Side-chain swaps in a nanobody directed at a putative flagellar protein

The starting design was a nanobody (VHH) that rested its third complementarity-determining loop, CDR3, against a helical surface of a putative flagellar protein from Rhodobacterales. All complexes were modelled, and the binding outcomes drawn from them were predictions rather than measurements.

The target sequence, possibly a single domain of the protein, was: MNSFAQAQRAYAPTQAPIKTARSTEYEVIARISHRMKRAMQQDDFPALAEALHENNKLWTTLAIDVGNPDNLLPDELRARIVYLADFTRQHSHKVMRKTETAVPLLEINAAILKGLKHEVSGK

The starting nanobody sequence was: QVQLVESGGGLVQAGDSLRLSCAASGRSLDDLVIAWFRQAPGKEREFVAAINWSDGTTYYADSVRGRFTISKDNAKNTVNLRMNSLKSEDTAIYYCAAFLVEFDDDPREVDSYIYWGQGTQVTVSS

Modelled complex:
Amino acid sequence: MNSFAQAQRAYAPTQAPIKTARSTEYEVIARISHRMKRAMQQDDFPALAEALHENNKLWTTLAIDVGNPDNLLPDELRARIVYLADFTRQHSHKVMRKTETAVPLLEINAAILKGLKHEVSGK
Amino acid sequence: QVQLVESGGGLVQAGDSLRLSCAASGRSLDDLVIAWFRQAPGKEREFVAAINWSDGTTYYADSVRGRFTISKDNAKNTVNLRMNSLKSEDTAIYYCAAFLVEFDDDPREVDSYIYWGQGTQVTVSS
Repeated sequence: MNSFAQAQRAYAPTQAPIKTARSTEYEVIARISHRMKRAMQQDDFPALAEALHENNKLWTTLAIDVGNPDNLLPDELRARIVYLADFTRQHSHKVMRKTETAVPLLEINAAILKGLKHEVSGK
Repeated sequence: QVQLVESGGGLVQAGDSLRLSCAASGRSLDDLVIAWFRQAPGKEREFVAAINWSDGTTYYADSVRGRFTISKDNAKNTVNLRMNSLKSEDTAIYYCAAFLVEFDDDPREVDSYIYWGQGTQVTVSS
């Protein structure tokens, strides 16, 4: 085994993508947000309803997670997440009744993604 | 809510110049990509140009590169499209549009944009 092959093997396992809980949350929020946006823009109500359901499940999970004593997010952000989870549920009902657009849900998800980027990069 | 208002459309002769303006309000523009799209009669909306407000990165469709210039005015919160050497095929309704940078969308794709203006007509006569 030559040194080049040894280096590649050692480098590859050590450099494998390591996804933290925050990196995984970022990817899930972004994926669900893209699905809502695509469904809204295609005027595809069945697809929008499916994406709204996934978004509600995401926000329910986030709200439960910030109640966990092991959660290390700042207290202000934890309280905001609980509030936004409730807003998201209520607003999703309005979207299902076709009285509002999904745009406010996308704006909320964008704000959370921005906060996750700052936490990762600012440390 | 972000609001986008276009102005500056009109009727011009081929070879003339025209300047469109998009006034943006309702939030900080630092997290927006703002673009111009156009739609000719019977065609789909097509990308023209975009600018990332925060870093100033610009994007152009090949059909307008070298003739059109997109720019921003921080003081007025506007994005401008200067259109030189206009051709009859530039005739269209021009729309200002924006999306949130946090989603890492493609600036050239119409499906990236969640905020839209009402449009301004540009007509280039030969």

Residues were numbered sequentially along each chain, without an antibody scheme. The binder's Phe103 lay against target Ser33, Leu106, Ala110 and Leu113, with a backbone hydrogen bond to His34. Binder Leu100 and Glu102 together covered target Glu107, Ala110 and Lys114, and binder Asp105 formed a salt bridge with target Lys37. Further along the loop, Asp111 and Tyr113 made backbone hydrogen bonds to target Gln41, Ile114 leaned on target Lys37 and Leu106, and Tyr115 met target Val103 while hydrogen bonding to Glu107. Each swap was made in the binder and judged against the working design, the best design up to that point.

The swap p.Asp104Pro was predicted to stabilize the complex. Aspartate at this CDR3 position had only grazed target Lys117, and proline made no lasting contact of its own. Elsewhere, binder Asp31 in CDR1 and Asp105 gained salt bridges with target Lys114 and Arg38, respectively, and binder Ser112 gained a backbone hydrogen bond to target Lys37, while Leu100 and Glu102 of the loop lost some packing. Proline restricts the backbone and may have held the loop in a favorable shape. This variant became the working design.

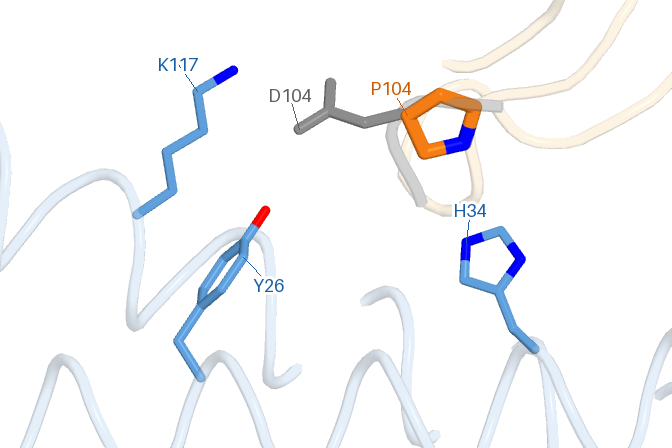
Close-up of p.Asp104Pro, with the old side chain in gray, the new one in orange, and target Tyr26, His34 and Lys117 in blue. The close-ups each come from a single predicted structure, whose polar contacts are dashed; the discussion ignores those that don't recur across predictions.

Following p.Tyr113Thr, the target was expected to be bound far more weakly than by the working design. Tyr113 had made a backbone hydrogen bond to target Gln41, but the variant could not be placed reliably, so its contacts were unknown. Trading an aromatic ring for a small, beta-branched side chain may have disturbed the loop's shape. Tyrosine was retained.

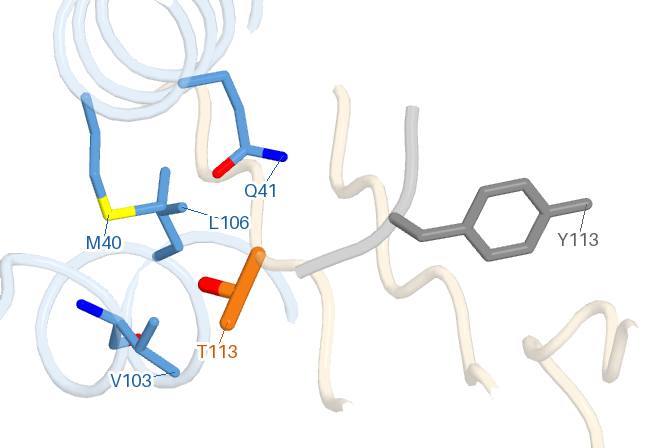
The p.Tyr113Thr variant laid onto the earlier design's pose, with target Met40, Gln41, Val103 and Leu106.

When p.Ser112Leu was evaluated, the result was a far looser predicted binder. Serine had made a backbone hydrogen bond to target Lys37, whereas leucine left the nanobody without a dependable placement on the target. A bulky nonpolar group may have fitted poorly beside the charged target Lys37 and Arg38, and the swap was discarded.

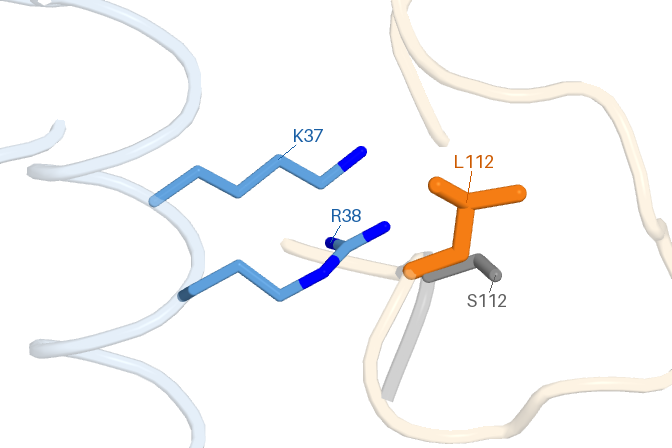
The p.Ser112Leu variant laid onto the earlier design's pose, with target Lys37 and Arg38.

The p.Phe99Glu variant's modelled grip was about the same as before. Phenylalanine, near the start of CDR3, had only brushed target Lys37, and glutamate formed a salt bridge with it. Binder Leu100, Glu102 and Phe103 also gained contacts with target Leu106, Leu113 and Lys37, respectively. These brought no clear benefit, perhaps because the cost of removing water from the charges offset their attraction. Phe99 stayed.

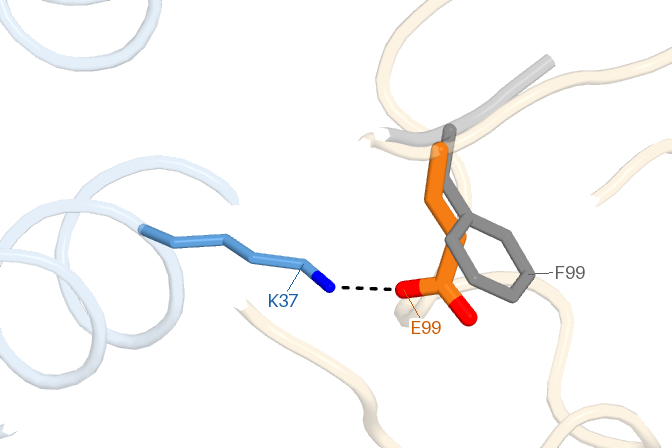
Close-up of p.Phe99Glu with target Lys37.

The swap p.Tyr115Ile greatly destabilized the predicted complex and was not kept. Tyrosine had rested against target Val103 and Glu107 and hydrogen bonded to the latter, while isoleucine scarcely reached either. The bond from binder Tyr113 to target Gln41 also disappeared, and new hydrogen bonds from binder Val2, Phe103 and Asp105 did not compensate. This end of CDR3 appeared to need the reach of the ring, its hydroxyl, or both.

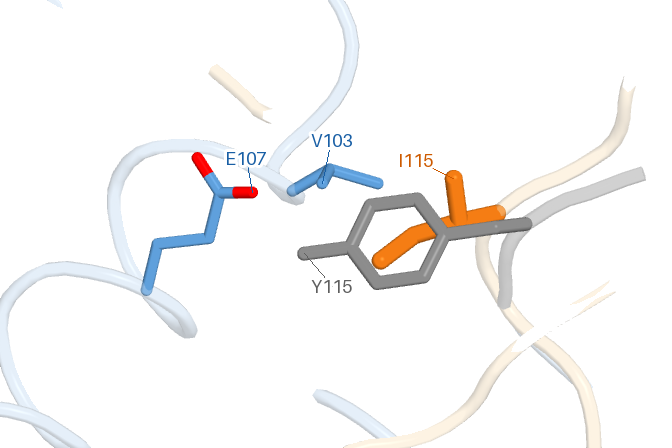
Close-up of p.Tyr115Ile with target Val103 and Glu107.

After p.Ser112Arg, computed binding was far weaker than that of the working design. Arginine lay against target His34 and hydrogen bonded to it, in place of serine's backbone bond to target Lys37. Although binder Leu100 and Glu102 gained contacts, binder Asp105 lost its salt bridge with target Arg38, Asp111 its bond to target Gln41, and Tyr115 its packing against target Glu107. The long, positive side chain may have shifted the loop on an already basic patch. Serine was kept.

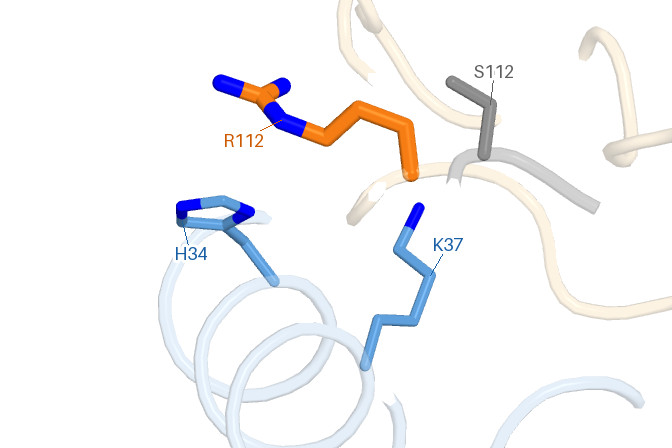
Close-up of p.Ser112Arg with target His34 and Lys37.

Evaluation of p.Asp105Gln gave a much looser predicted binder, which was set aside. Aspartate had paired with target Lys37 and Arg38, and with glutamine no trustworthy arrangement of the complex emerged. A neutral amide cannot form salt bridges, so the lost charge was a plausible cause, although the side chain had also grown longer.

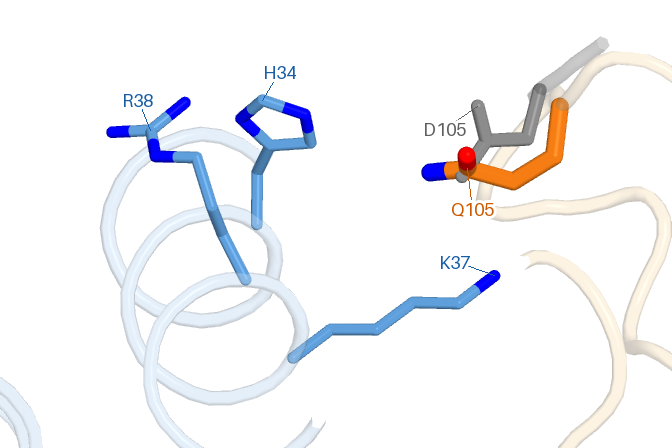
Close-up of p.Asp105Gln with target His34, Lys37 and Arg38.

The p.Asp105Glu variant's predicted grip was far looser than the working design's. Glutamate preserved the salt bridges with target Lys37 and Arg38 and added packing against Lys37, while binder Tyr115 lost its packing against target Glu107. These contacts did not explain so large a decline. Glutamine and glutamate are each a methylene longer than aspartate, which suggested that length mattered here and that charge alone was insufficient. Asp105 remained.

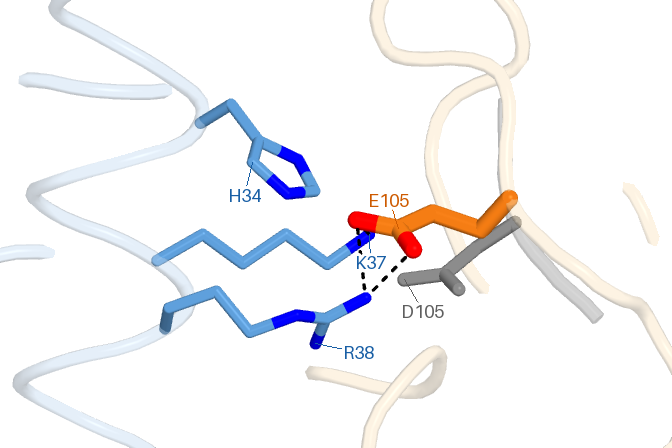
Close-up of p.Asp105Glu with target His34, Lys37 and Arg38.

The swap p.Ile114Gln strongly destabilized the modelled complex. In the working design, isoleucine nestled against target Lys37 and Met40, but glutamine kept only the contact with Lys37. Methionine and the hydrocarbon stem of lysine offer a nonpolar surface, which probably suited isoleucine better than a polar amide. The swap was rejected.

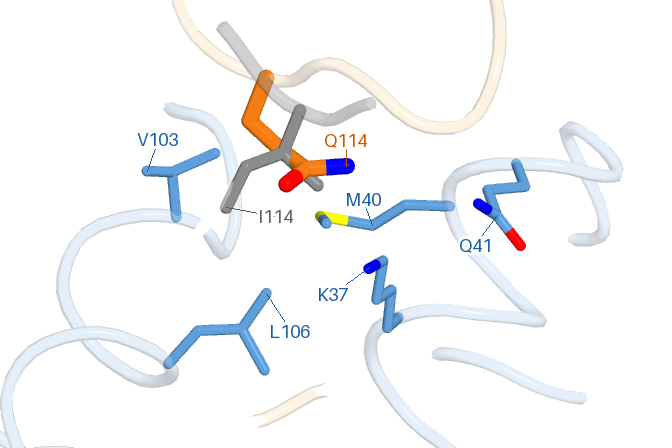
Close-up of p.Ile114Gln with target Lys37, Met40, Gln41, Val103 and Leu106.

Following p.Tyr113Ile, the target was predicted to be held far less well. The backbone hydrogen bond from this position to target Gln41 survived, but that from binder Asp111 was lost, and binder Glu102 gained contact with target Lys114. Like threonine, isoleucine is beta-branched and lacks a ring, so tyrosine may have supported the loop's conformation even though its link to the target was a backbone bond. The working design was unchanged.

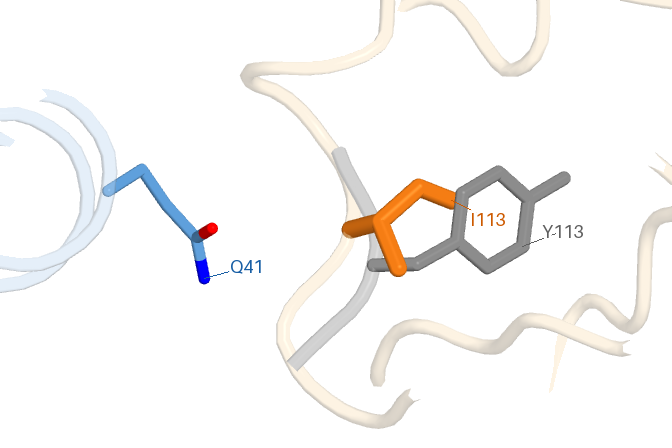
Close-up of p.Tyr113Ile with target Gln41.

When p.Asp111Gly was assessed, it yielded a looser predicted binder and was dropped. Glycine only skimmed target Lys37 and Gln41, and the backbone hydrogen bonds to Gln41 from binder positions 111 and 113 vanished. Glycine permits more backbone motion, which may have loosened the segment that presented these bonds.

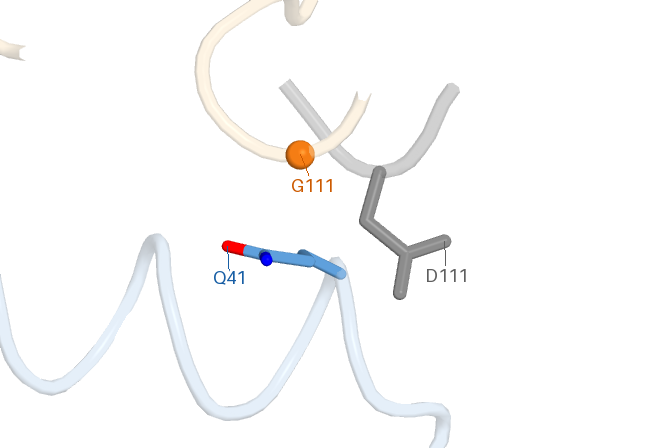
Close-up of p.Asp111Gly with target Gln41.

The p.Phe99Lys variant's computed grip was neither clearly tighter nor looser, and it was not adopted. Phenylalanine's marginal contact with target Lys37 gave way to no persistent contact. Binder Leu100, Glu102 and Phe103 gained packing, while binder Asp105, Asp111 and Ser112 lost their links to target Arg38, Gln41 and Lys37, respectively. Position 99 thus seemed to tolerate either charge, and losing those polar links was not always costly.

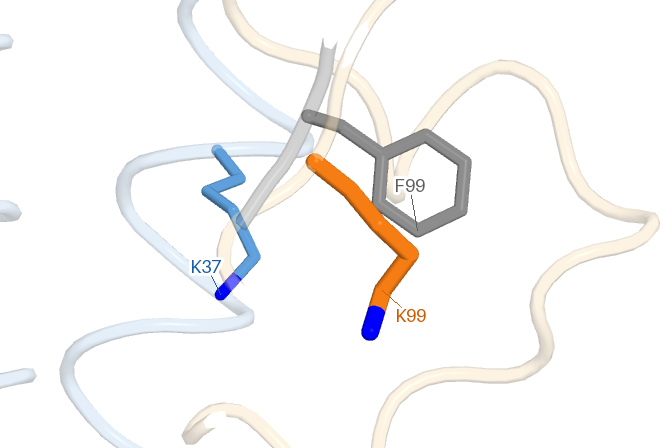
Close-up of p.Phe99Lys with target Lys37.

The swap p.Arg27Lys, in CDR1, left the predicted stability of the complex essentially unchanged. Arginine had made only glancing contact with target Glu107 and lysine made none that lasted, though binder Asp111 gained packing against target Gln41. A charge-preserving change at the rim presumably had little to disturb. Arg27 was retained.

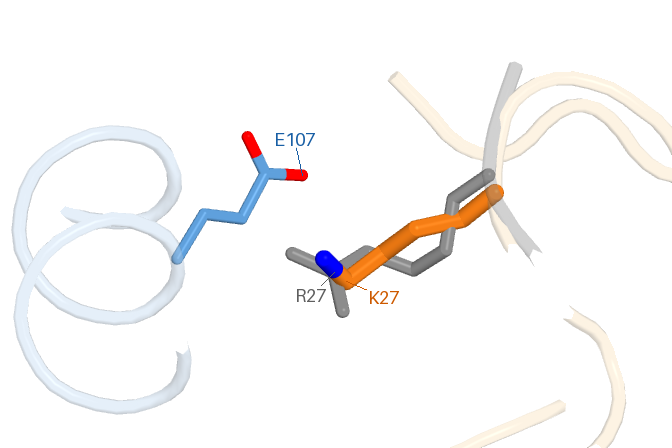
Close-up of p.Arg27Lys with target Glu107.

After p.Ser112Tyr, the target was expected to be bound less well than by the working design. Tyrosine settled against target His34 and gave up the backbone bond to target Lys37. As with arginine, binder Leu100 and Glu102 gained contacts while binder Asp105 and Asp111 lost their links to target Arg38 and Gln41. Every replacement tried was larger than serine, suggesting limited room, although the milder penalty for tyrosine showed that size was not the whole explanation. Serine again stayed.

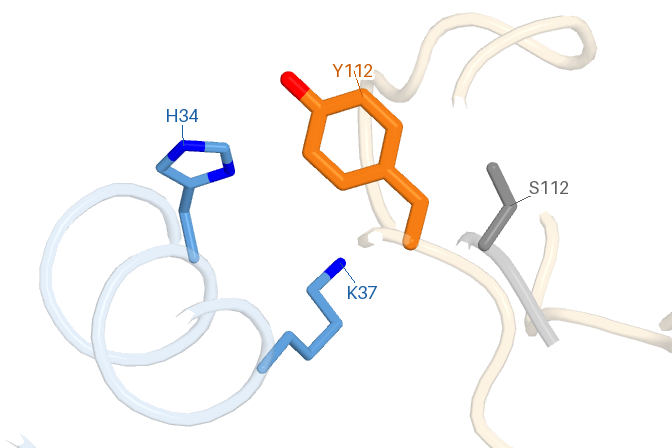
Close-up of p.Ser112Tyr with target His34 and Lys37.

Evaluation of p.Phe103Leu gave a tighter predicted binder than the working design. Phenylalanine had spread across target Ser33, Leu106, Asn109, Ala110 and Leu113, whereas leucine touched only Ser33 and Leu106. However, binder Glu102 gained packing against target Lys114 and a salt bridge with Lys117, and binder Ile114 reached target Val103. The smaller, still hydrophobic side chain may have let the rest of the loop seat more closely. The swap was carried forward.

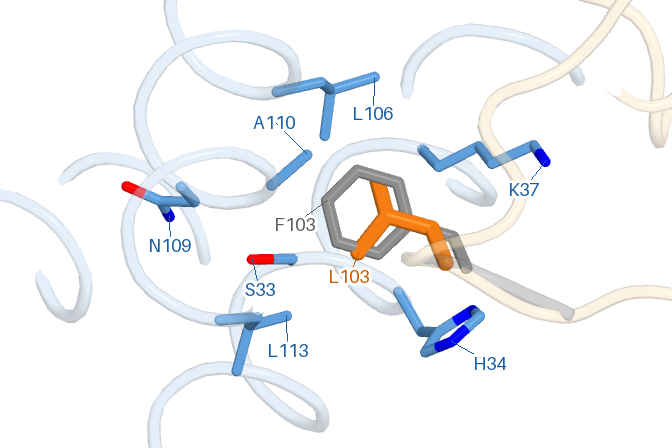
Close-up of p.Phe103Leu with target Ser33, His34, Lys37, Leu106, Asn109, Ala110 and Leu113.

The p.Phe99Trp variant's modelled grip was looser than that of the new working design. Tryptophan pressed against target Lys37 and Leu106, where phenylalanine had hardly met Lys37, and binder Leu103 gained contact with target Ala110. Binder Tyr113, however, lost its backbone bond to target Gln41. Since glutamate and lysine had been tolerated, albeit before leucine entered position 103, the bulky indole may have wedged part of the loop away. The swap was not kept.

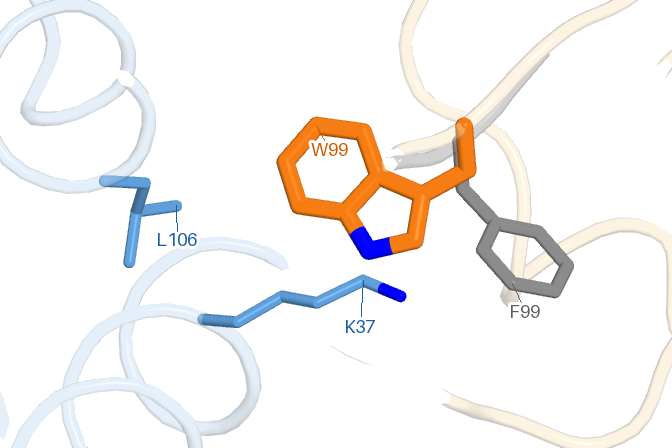
Close-up of p.Phe99Trp with target Lys37 and Leu106.

The best design overall combined p.Asp104Pro and p.Phe103Leu. It was predicted to bind far better than the starting design, through a confidently modelled interface in which binder Pro104 now made a backbone hydrogen bond to target His34.

Its sequence was: QVQLVESGGGLVQAGDSLRLSCAASGRSLDDLVIAWFRQAPGKEREFVAAINWSDGTTYYADSVRGRFTISKDNAKNTVNLRMNSLKSEDTAIYYCAAFLVELPDDPREVDSYIYWGQGTQVTVSS

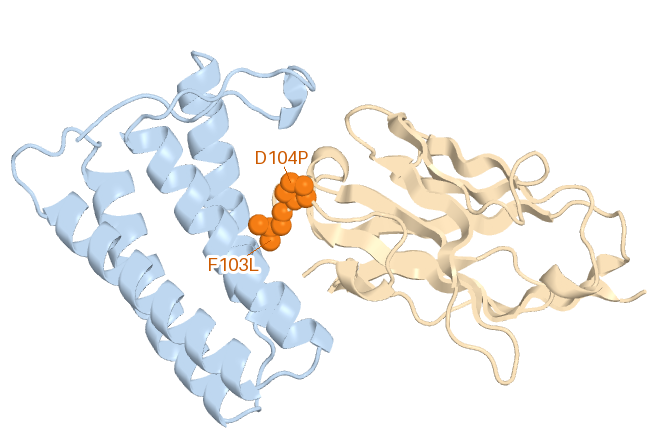
The whole final complex, with the target in pale blue, the binder in pale orange, and the side chains that differ from the start as orange spheres.

Taken together, the predictions favored a binder whose CDR3 combined nonpolar packing with acidic groups facing the target's basic residues. Binder position 105 needed aspartate opposite target Lys37 and Arg38, while binder Asp31 and Glu102, neither of them varied, paired with target Lys114 and Lys117. The preferred packing residues were leucine at 103 against target Ser33 and Leu106, isoleucine at 114 against target Lys37 and Val103, and tyrosine at 115 against target Val103 and Glu107. Loop shape appeared to matter as well, with binder Pro104, Asp111, Ser112 and Tyr113 favored where backbone hydrogen bonds met target His34, Lys37 and Gln41. Binder positions 27 and 99 tolerated some change without benefit. The predictions disfavored tryptophan at 99, a longer side chain at 105, glycine at 111, larger residues at 112, loss of tyrosine at 113 or 115, and a polar amide at 114, even where such swaps added contacts.